Student: The target is NirD, the small subunit of nitrite reductase from Paenibacillus: MENKTVLATDSIRYVTVGRLDDFLVRIGRTIEVEGKVIAFFRASDDRLFAVDDRNPHRKGGPLSEGIVSGHDLYDPLYDTKISLETGQVYEPDSGSVRTYPVRVEGSEVLVGLPISE

The starting binder is an antibody Fv: VH: QVQLVQSGAEVKKPGASVKVSCKASGYTFTDAPMHWVRQAPGQGLEWMGTIYPKTGVANYAQKFQGRVSMTRDTSTSTVYMELSSLRYEDTAVYYCARESVEIVYTGGSAHLPFEFYWGQGTLVTVSS VL: QSVLTQPASVSGSPGQSITISCTGTSSDTRYWRYESWYQQHPGKAPKLMIYEGSYRPSGVSSRFSGSKSGNTASLTISGLQAEDEADYYCFSLTDNDTFVFGGGTKLTVL

Where do they meet?

Tutor: The structures and binding effects here, however reasonable they look, are computed rather than measured. Numbering runs sequentially along each chain. Binder residues carry VH or VL, and unprefixed residues belong to the target.

CDR-H3 lies across a largely hydrophobic patch of I67, Y74, P76 and L77. Nearby, R26 forms salt bridges with VH E99 and VL D97. The VL loops cover L24, V25 and I27, while CDR-H2 meets D45.

Student: What happens with VL D97A and VL F99P together?

Tutor: Predicted binding is far weaker than for the starting design. In CDR-L3, VL D97 pairs with R26, hydrogen-bonds to S44 and rests against V25, while VL F99 only grazes R26. Alanine cannot make those polar bonds, and proline may distort the loop. The candidate has no reliable placement on the target, and either change could be responsible.

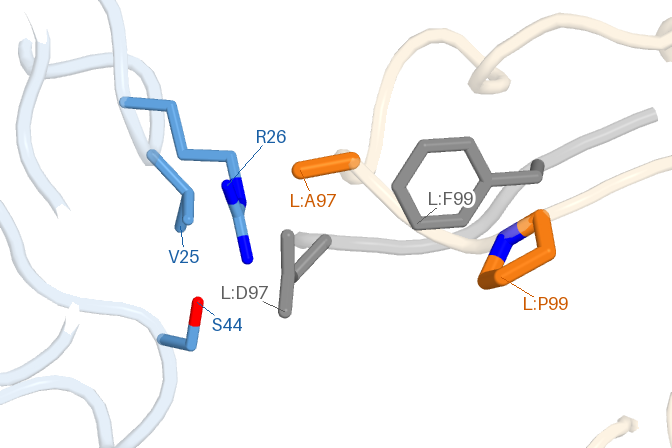
VL D97A and VL F99P near V25, R26 and S44, with old side chains gray, new ones orange and target residues blue. Here and below, any dashes link polar atoms that lie close in one sampled model; only those that persist from model to model count as bonds in the text.

Student: And VL D97Y alone?

Tutor: It is computed to be strongly unfavorable, with no dependable binding arrangement. Tyrosine gives up the charge that pairs with R26, and its ring may be too large for the space beside V25 and S44.

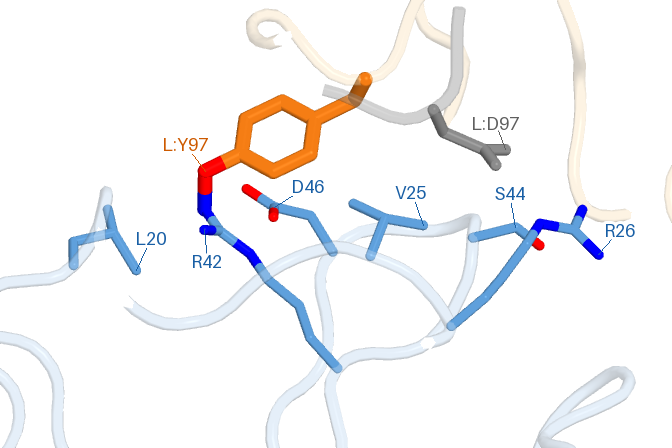
VL D97Y with V25, R26, R42 and S44.

Student: What does VH A110L do?

Tutor: This candidate is expected to be a much weaker binder. VH A110, in CDR-H3, sits against I67 and P76, close enough for a backbone-to-backbone hydrogen bond with P76. Leucine probably crowds that approach, though its own contacts are too uncertain to describe.

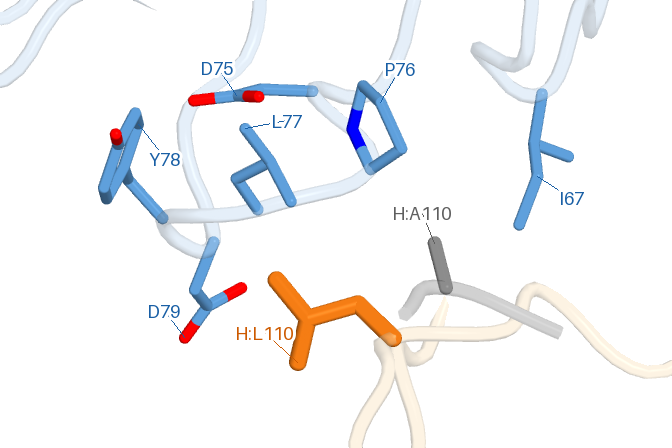
VH A110L beside I67, P76, L77 and D79.

Student: How about VH I103W, in the same loop?

Tutor: Predicted binding is much weaker. The isoleucine lies against I67 and Y74, whereas the tryptophan version finds no convincing fit. Both side chains are hydrophobic, so the broad, rigid ring may simply be a poor shape for this patch.

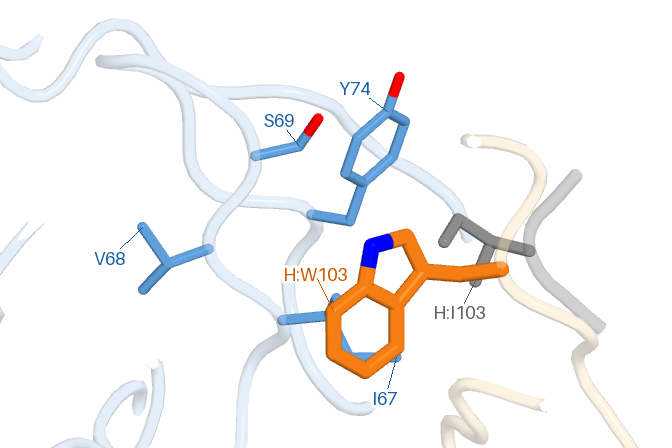
VH I103W laid onto the earlier design's pose, with I67, V68, S69 and Y74.

Student: And VH I103M?

Tutor: That too is computed to be highly unfavorable, and the complex is again uncertain. Methionine is slim and flexible, so bulk alone cannot explain both results. A compact, branched side chain may settle better against I67 and Y74.

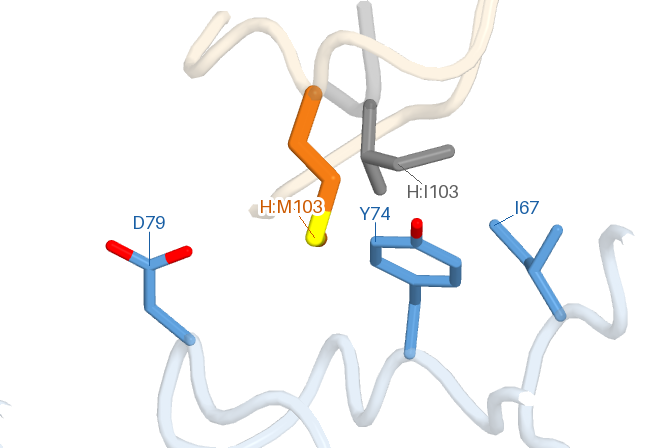
VH I103M alongside I67, Y74 and D79.

Student: What comes of combining VL R30F with VL D97W?

Tutor: A far weaker binder is expected. VL R30, in CDR-L1, touches L24 and sits near the like-charged R29. Phenylalanine would remove that repulsion, but tryptophan sacrifices the aspartate's bonds to R26 and S44. No trustworthy pose emerges. The result resembles VL D97Y, although these two changes cannot be separated.

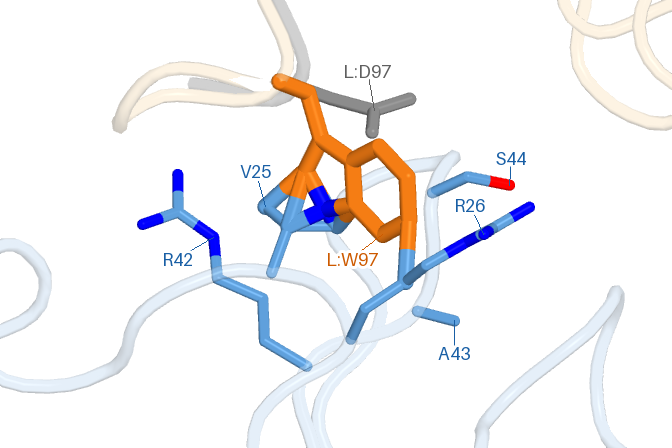
VL D97W among V25, R26, R42 and S44.

Student: What about VH Y52E with VL D97N?

Tutor: Predicted binding is stronger, making this the best design so far, and both changes carry forward. In CDR-H2, VH Y52 only brushes G70, while the glutamate hydrogen-bonds to S44 and lies against D45. VH T55 also gains a hydrogen bond to D45.

VL N97 gives up the R26 salt bridge but hydrogen-bonds to the V25 backbone and contacts L24, V25 and R42. Asparagine keeps aspartate's size while adding a hydrogen-bond donor, which may suit this backbone. Neither change can take the credit alone.

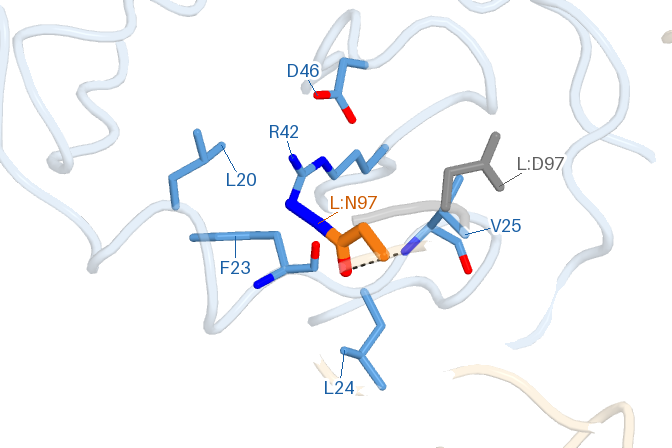
VL D97N near L24, V25 and R42, with the old binder laid onto the new pose.

Student: How does VL Y34F compare with that design?

Tutor: Predicted binding is about the same, so the tyrosine stays. Phenylalanine at this CDR-L1 position keeps contact with R26 and I27 but loses I67. Elsewhere, VL N97 gains a hydrogen bond to the S44 backbone, while VL R33 loses its salt bridge with E65. The hydroxyl seems dispensable in this setting.

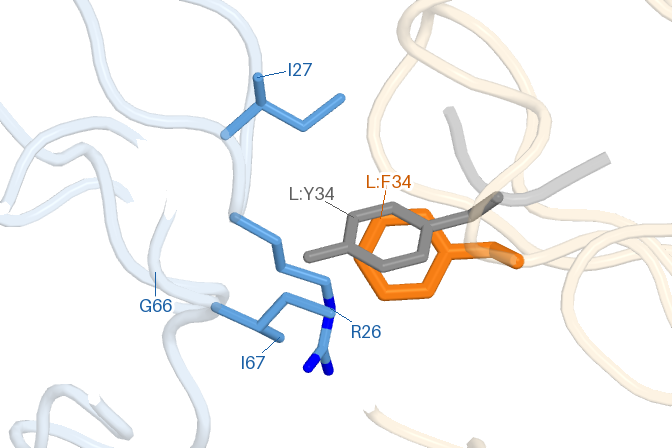
VL Y34F with R26, I27, G66 and I67.

Student: What is the effect of VH L112I?

Tutor: It is computed to be favorable and joins the best design so far. Both versions of this CDR-H3 residue touch I67, but isoleucine branches nearer the backbone, which may adjust how the loop sits. VH V101 now reaches Y74, VH Y105 reaches P76, and VH P33 meets G70. That packing appears to outweigh losses in CDR-L1, including the salt bridge from VL R33 to E65.

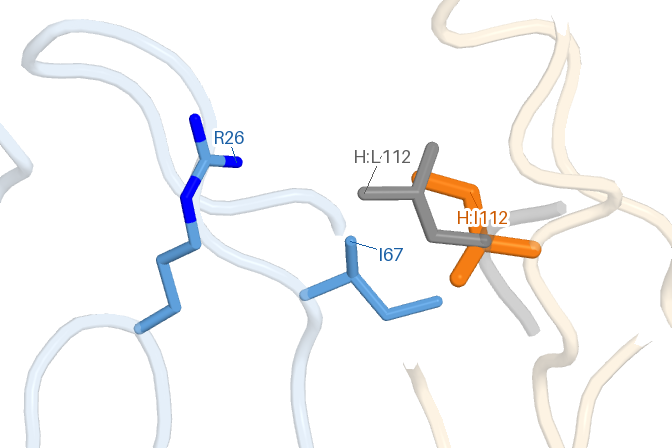
VH L112I next to R26 and I67.

Student: And VH P113K, one residue along?

Tutor: Predicted binding is weaker. Neither side chain makes lasting contact with the target, yet VH I103 loses I67 and VH Y105 loses its hydrogen bond to the D75 backbone, despite some gains elsewhere. Proline restricts the backbone, so it may hold CDR-H3 in a useful shape.

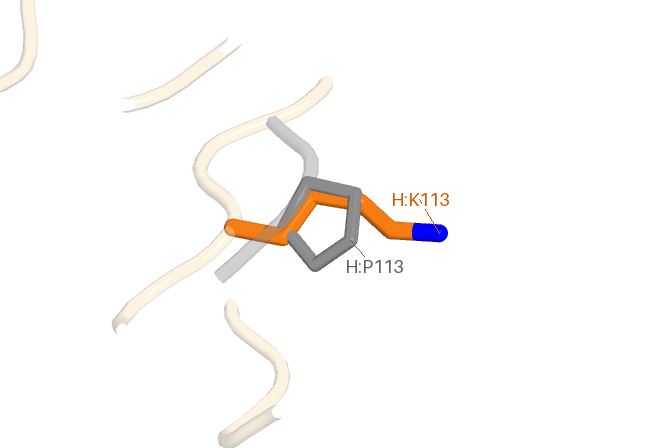
VH P113K, with the old binder laid onto the new pose and no target residue close enough to draw.

Student: How does VL D95G fare?

Tutor: The candidate is expected to be a much weaker binder. This CDR-L3 position has no persistent target contact before or after. However, VL Y31 loses L24, VL R30 loses I27, and VH A110 loses its backbone bond to P76. Glycine may loosen the loop and shift the interface, but that is an inference.

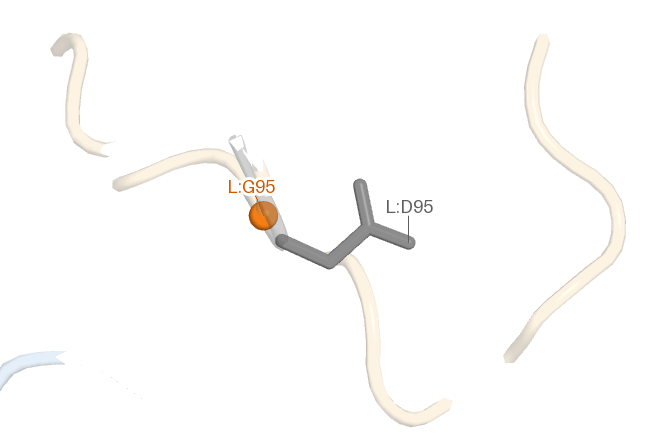
VL D95G, with no target residue near enough to show.

Student: What about VH T55Y?

Tutor: The change is computed to be very unfavorable. Threonine hydrogen-bonds to D45, whereas tyrosine bonds to H71 and rests against it. Meanwhile VH K54 loses H71, VH P33 loses G70 and VH V101 loses Y74. The larger side chain seems to gain its contacts at the expense of others.

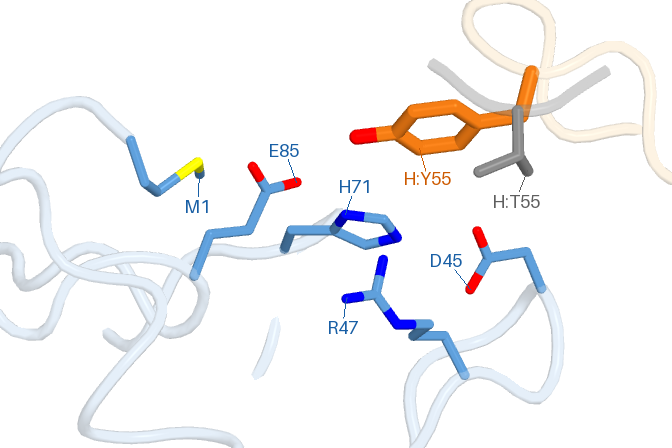
VH T55Y with D45, R47, H71 and E85.

Student: Suppose VL R30Q comes together with VL Y34F?

Tutor: Predicted binding becomes far weaker. VL R30 lies along L24 and I27, but glutamine scarcely reaches L24. The ring at VL position 34 keeps R26, while CDR-H3 loses some hydrophobic packing. Since VL Y34F alone is roughly neutral, suspicion falls on the shorter glutamine, though that comparison comes from a design without VH L112I.

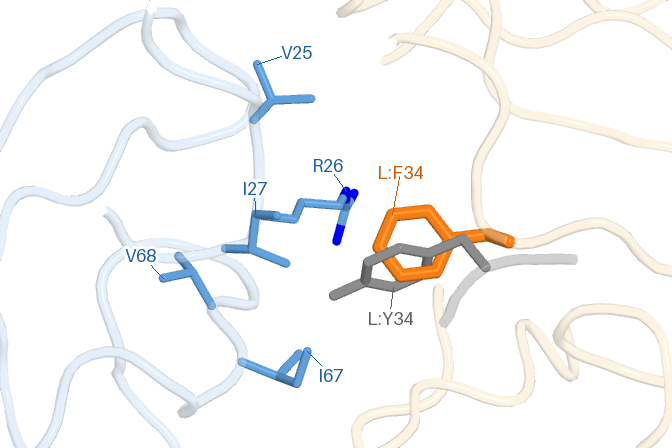
VL Y34F amid V25, R26, I27, I67 and V68.

Student: What does VL L93A do?

Tutor: It is computed to be strongly unfavorable. This CDR-L3 leucine presses against R26, and alanine keeps no stable target contact. VH contacts with G70, Y74 and P76 also drop away. Arginine has a hydrocarbon stem as well as a charged tip, and the leucine probably helps enclose it.

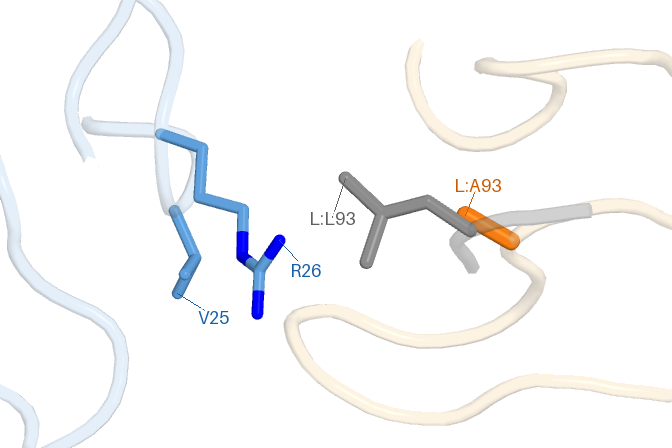
VL L93A beside V25 and R26.

Student: How about VH I103L?

Tutor: This is expected to be a stronger binder and becomes the best design so far. Leucine keeps Y74 and trades I67 for D79 and T80. VH V101 picks up I67 and VH I112 adds Y74, although VH Y105 loses its hold on D75, P76 and L77. Unlike tryptophan or methionine, leucine is both aliphatic and branched, which may let it repack the patch. Those alternatives belong to the starting background, however, so the comparison is imperfect.

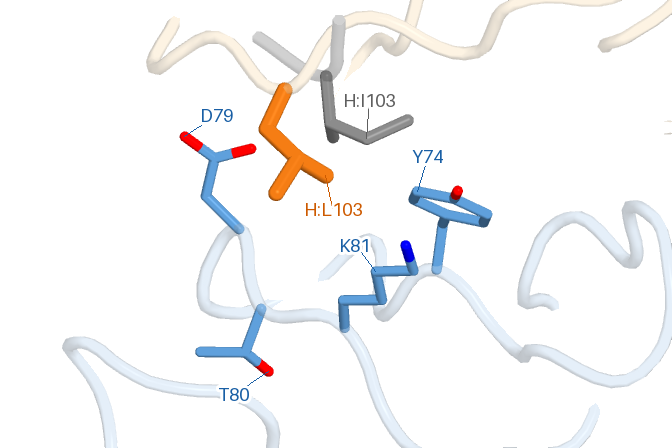
VH I103L near Y74, D79, T80 and K81, with the old binder laid onto the new pose.

Student: What happens with VH A110M plus VL Y34V?

Tutor: Much weaker binding is predicted. Methionine keeps P76 and adds D79. Valine still touches R26 and I27, but lacks the tyrosine's contact with I67 and its hydrogen bonds to the R26 and V68 backbones. Losing the ring could be costly, as could enlarging VH A110, and the pair does not reveal which matters more.

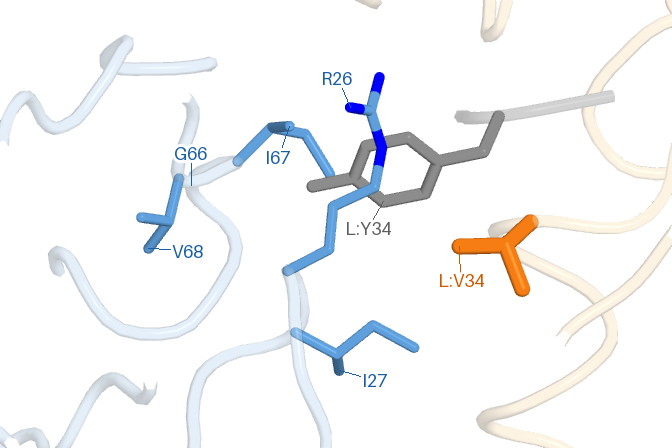
VL Y34V with R26, I27, I67 and V68.

Student: And VL F99T?

Tutor: A far weaker binder is expected, with no well-defined bound position. In the best design so far, VL F99 lies against R26. An aromatic face suits arginine's flat, charged group, and the small, polar threonine probably cannot replace it.

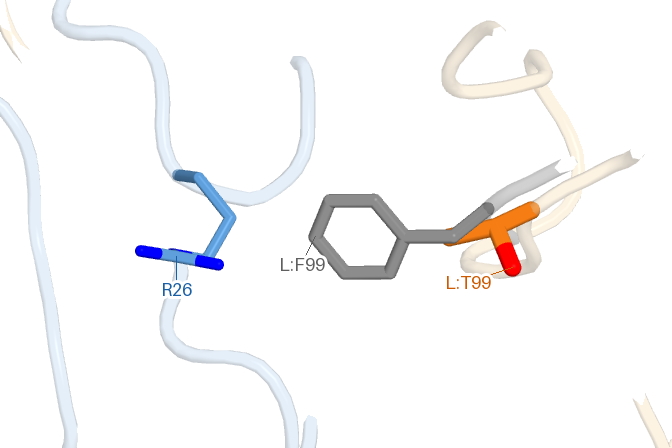
VL F99T next to R26.

Student: Which design is best overall?

Tutor: The one carrying VH Y52E, VH I103L, VH L112I and VL D97N. Its predicted binding is far stronger than the starting design's, and its interface is modelled with confidence.

Its sequence is: VH: QVQLVQSGAEVKKPGASVKVSCKASGYTFTDAPMHWVRQAPGQGLEWMGTIEPKTGVANYAQKFQGRVSMTRDTSTSTVYMELSSLRYEDTAVYYCARESVELVYTGGSAHIPFEFYWGQGTLVTVSS VL: QSVLTQPASVSGSPGQSITISCTGTSSDTRYWRYESWYQQHPGKAPKLMIYEGSYRPSGVSSRFSGSKSGNTASLTISGLQAEDEADYYCFSLTDNNTFVFGGGTKLTVL

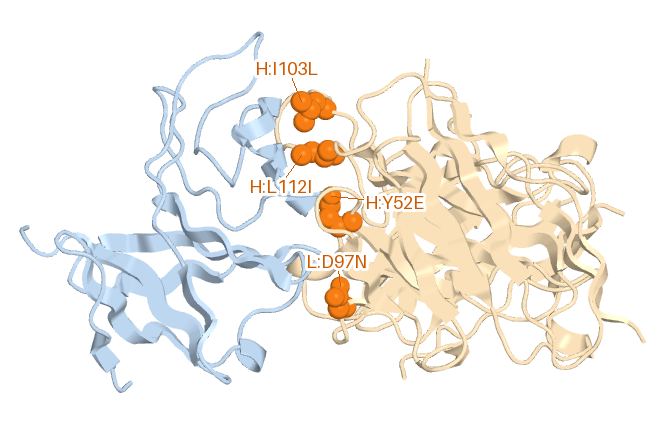
The whole final complex, with the target pale blue, the binder pale orange and side chains that differ from the start as orange spheres.

Student: So what does this target want from a binder?

Tutor: The predictions favor surrounding R26, with an acid at VH E99 for its charge and aliphatic or aromatic packing from VL L93, VL F99, VL Y34 and VH F114. Across I67, Y74 and P76, they favor branched hydrophobic residues at VH V101, VH L103 and VH I112, with a small VH A110.

At the edges, they favor a compact hydrogen-bonding VH T55 beside D45 and a long VL R30 near I27. VL N97 by V25 and VH E52 are favored as a pair, even though that glutamate ends up near the like-charged D45.

They argue against large rings at VL position 97 or VH positions 55 and 103, methionine at VH position 103, enlarging VH A110, and trimming the side chains around R26. They also favor keeping VH P113 and VL D95, which may shape their loops without steadily touching the target.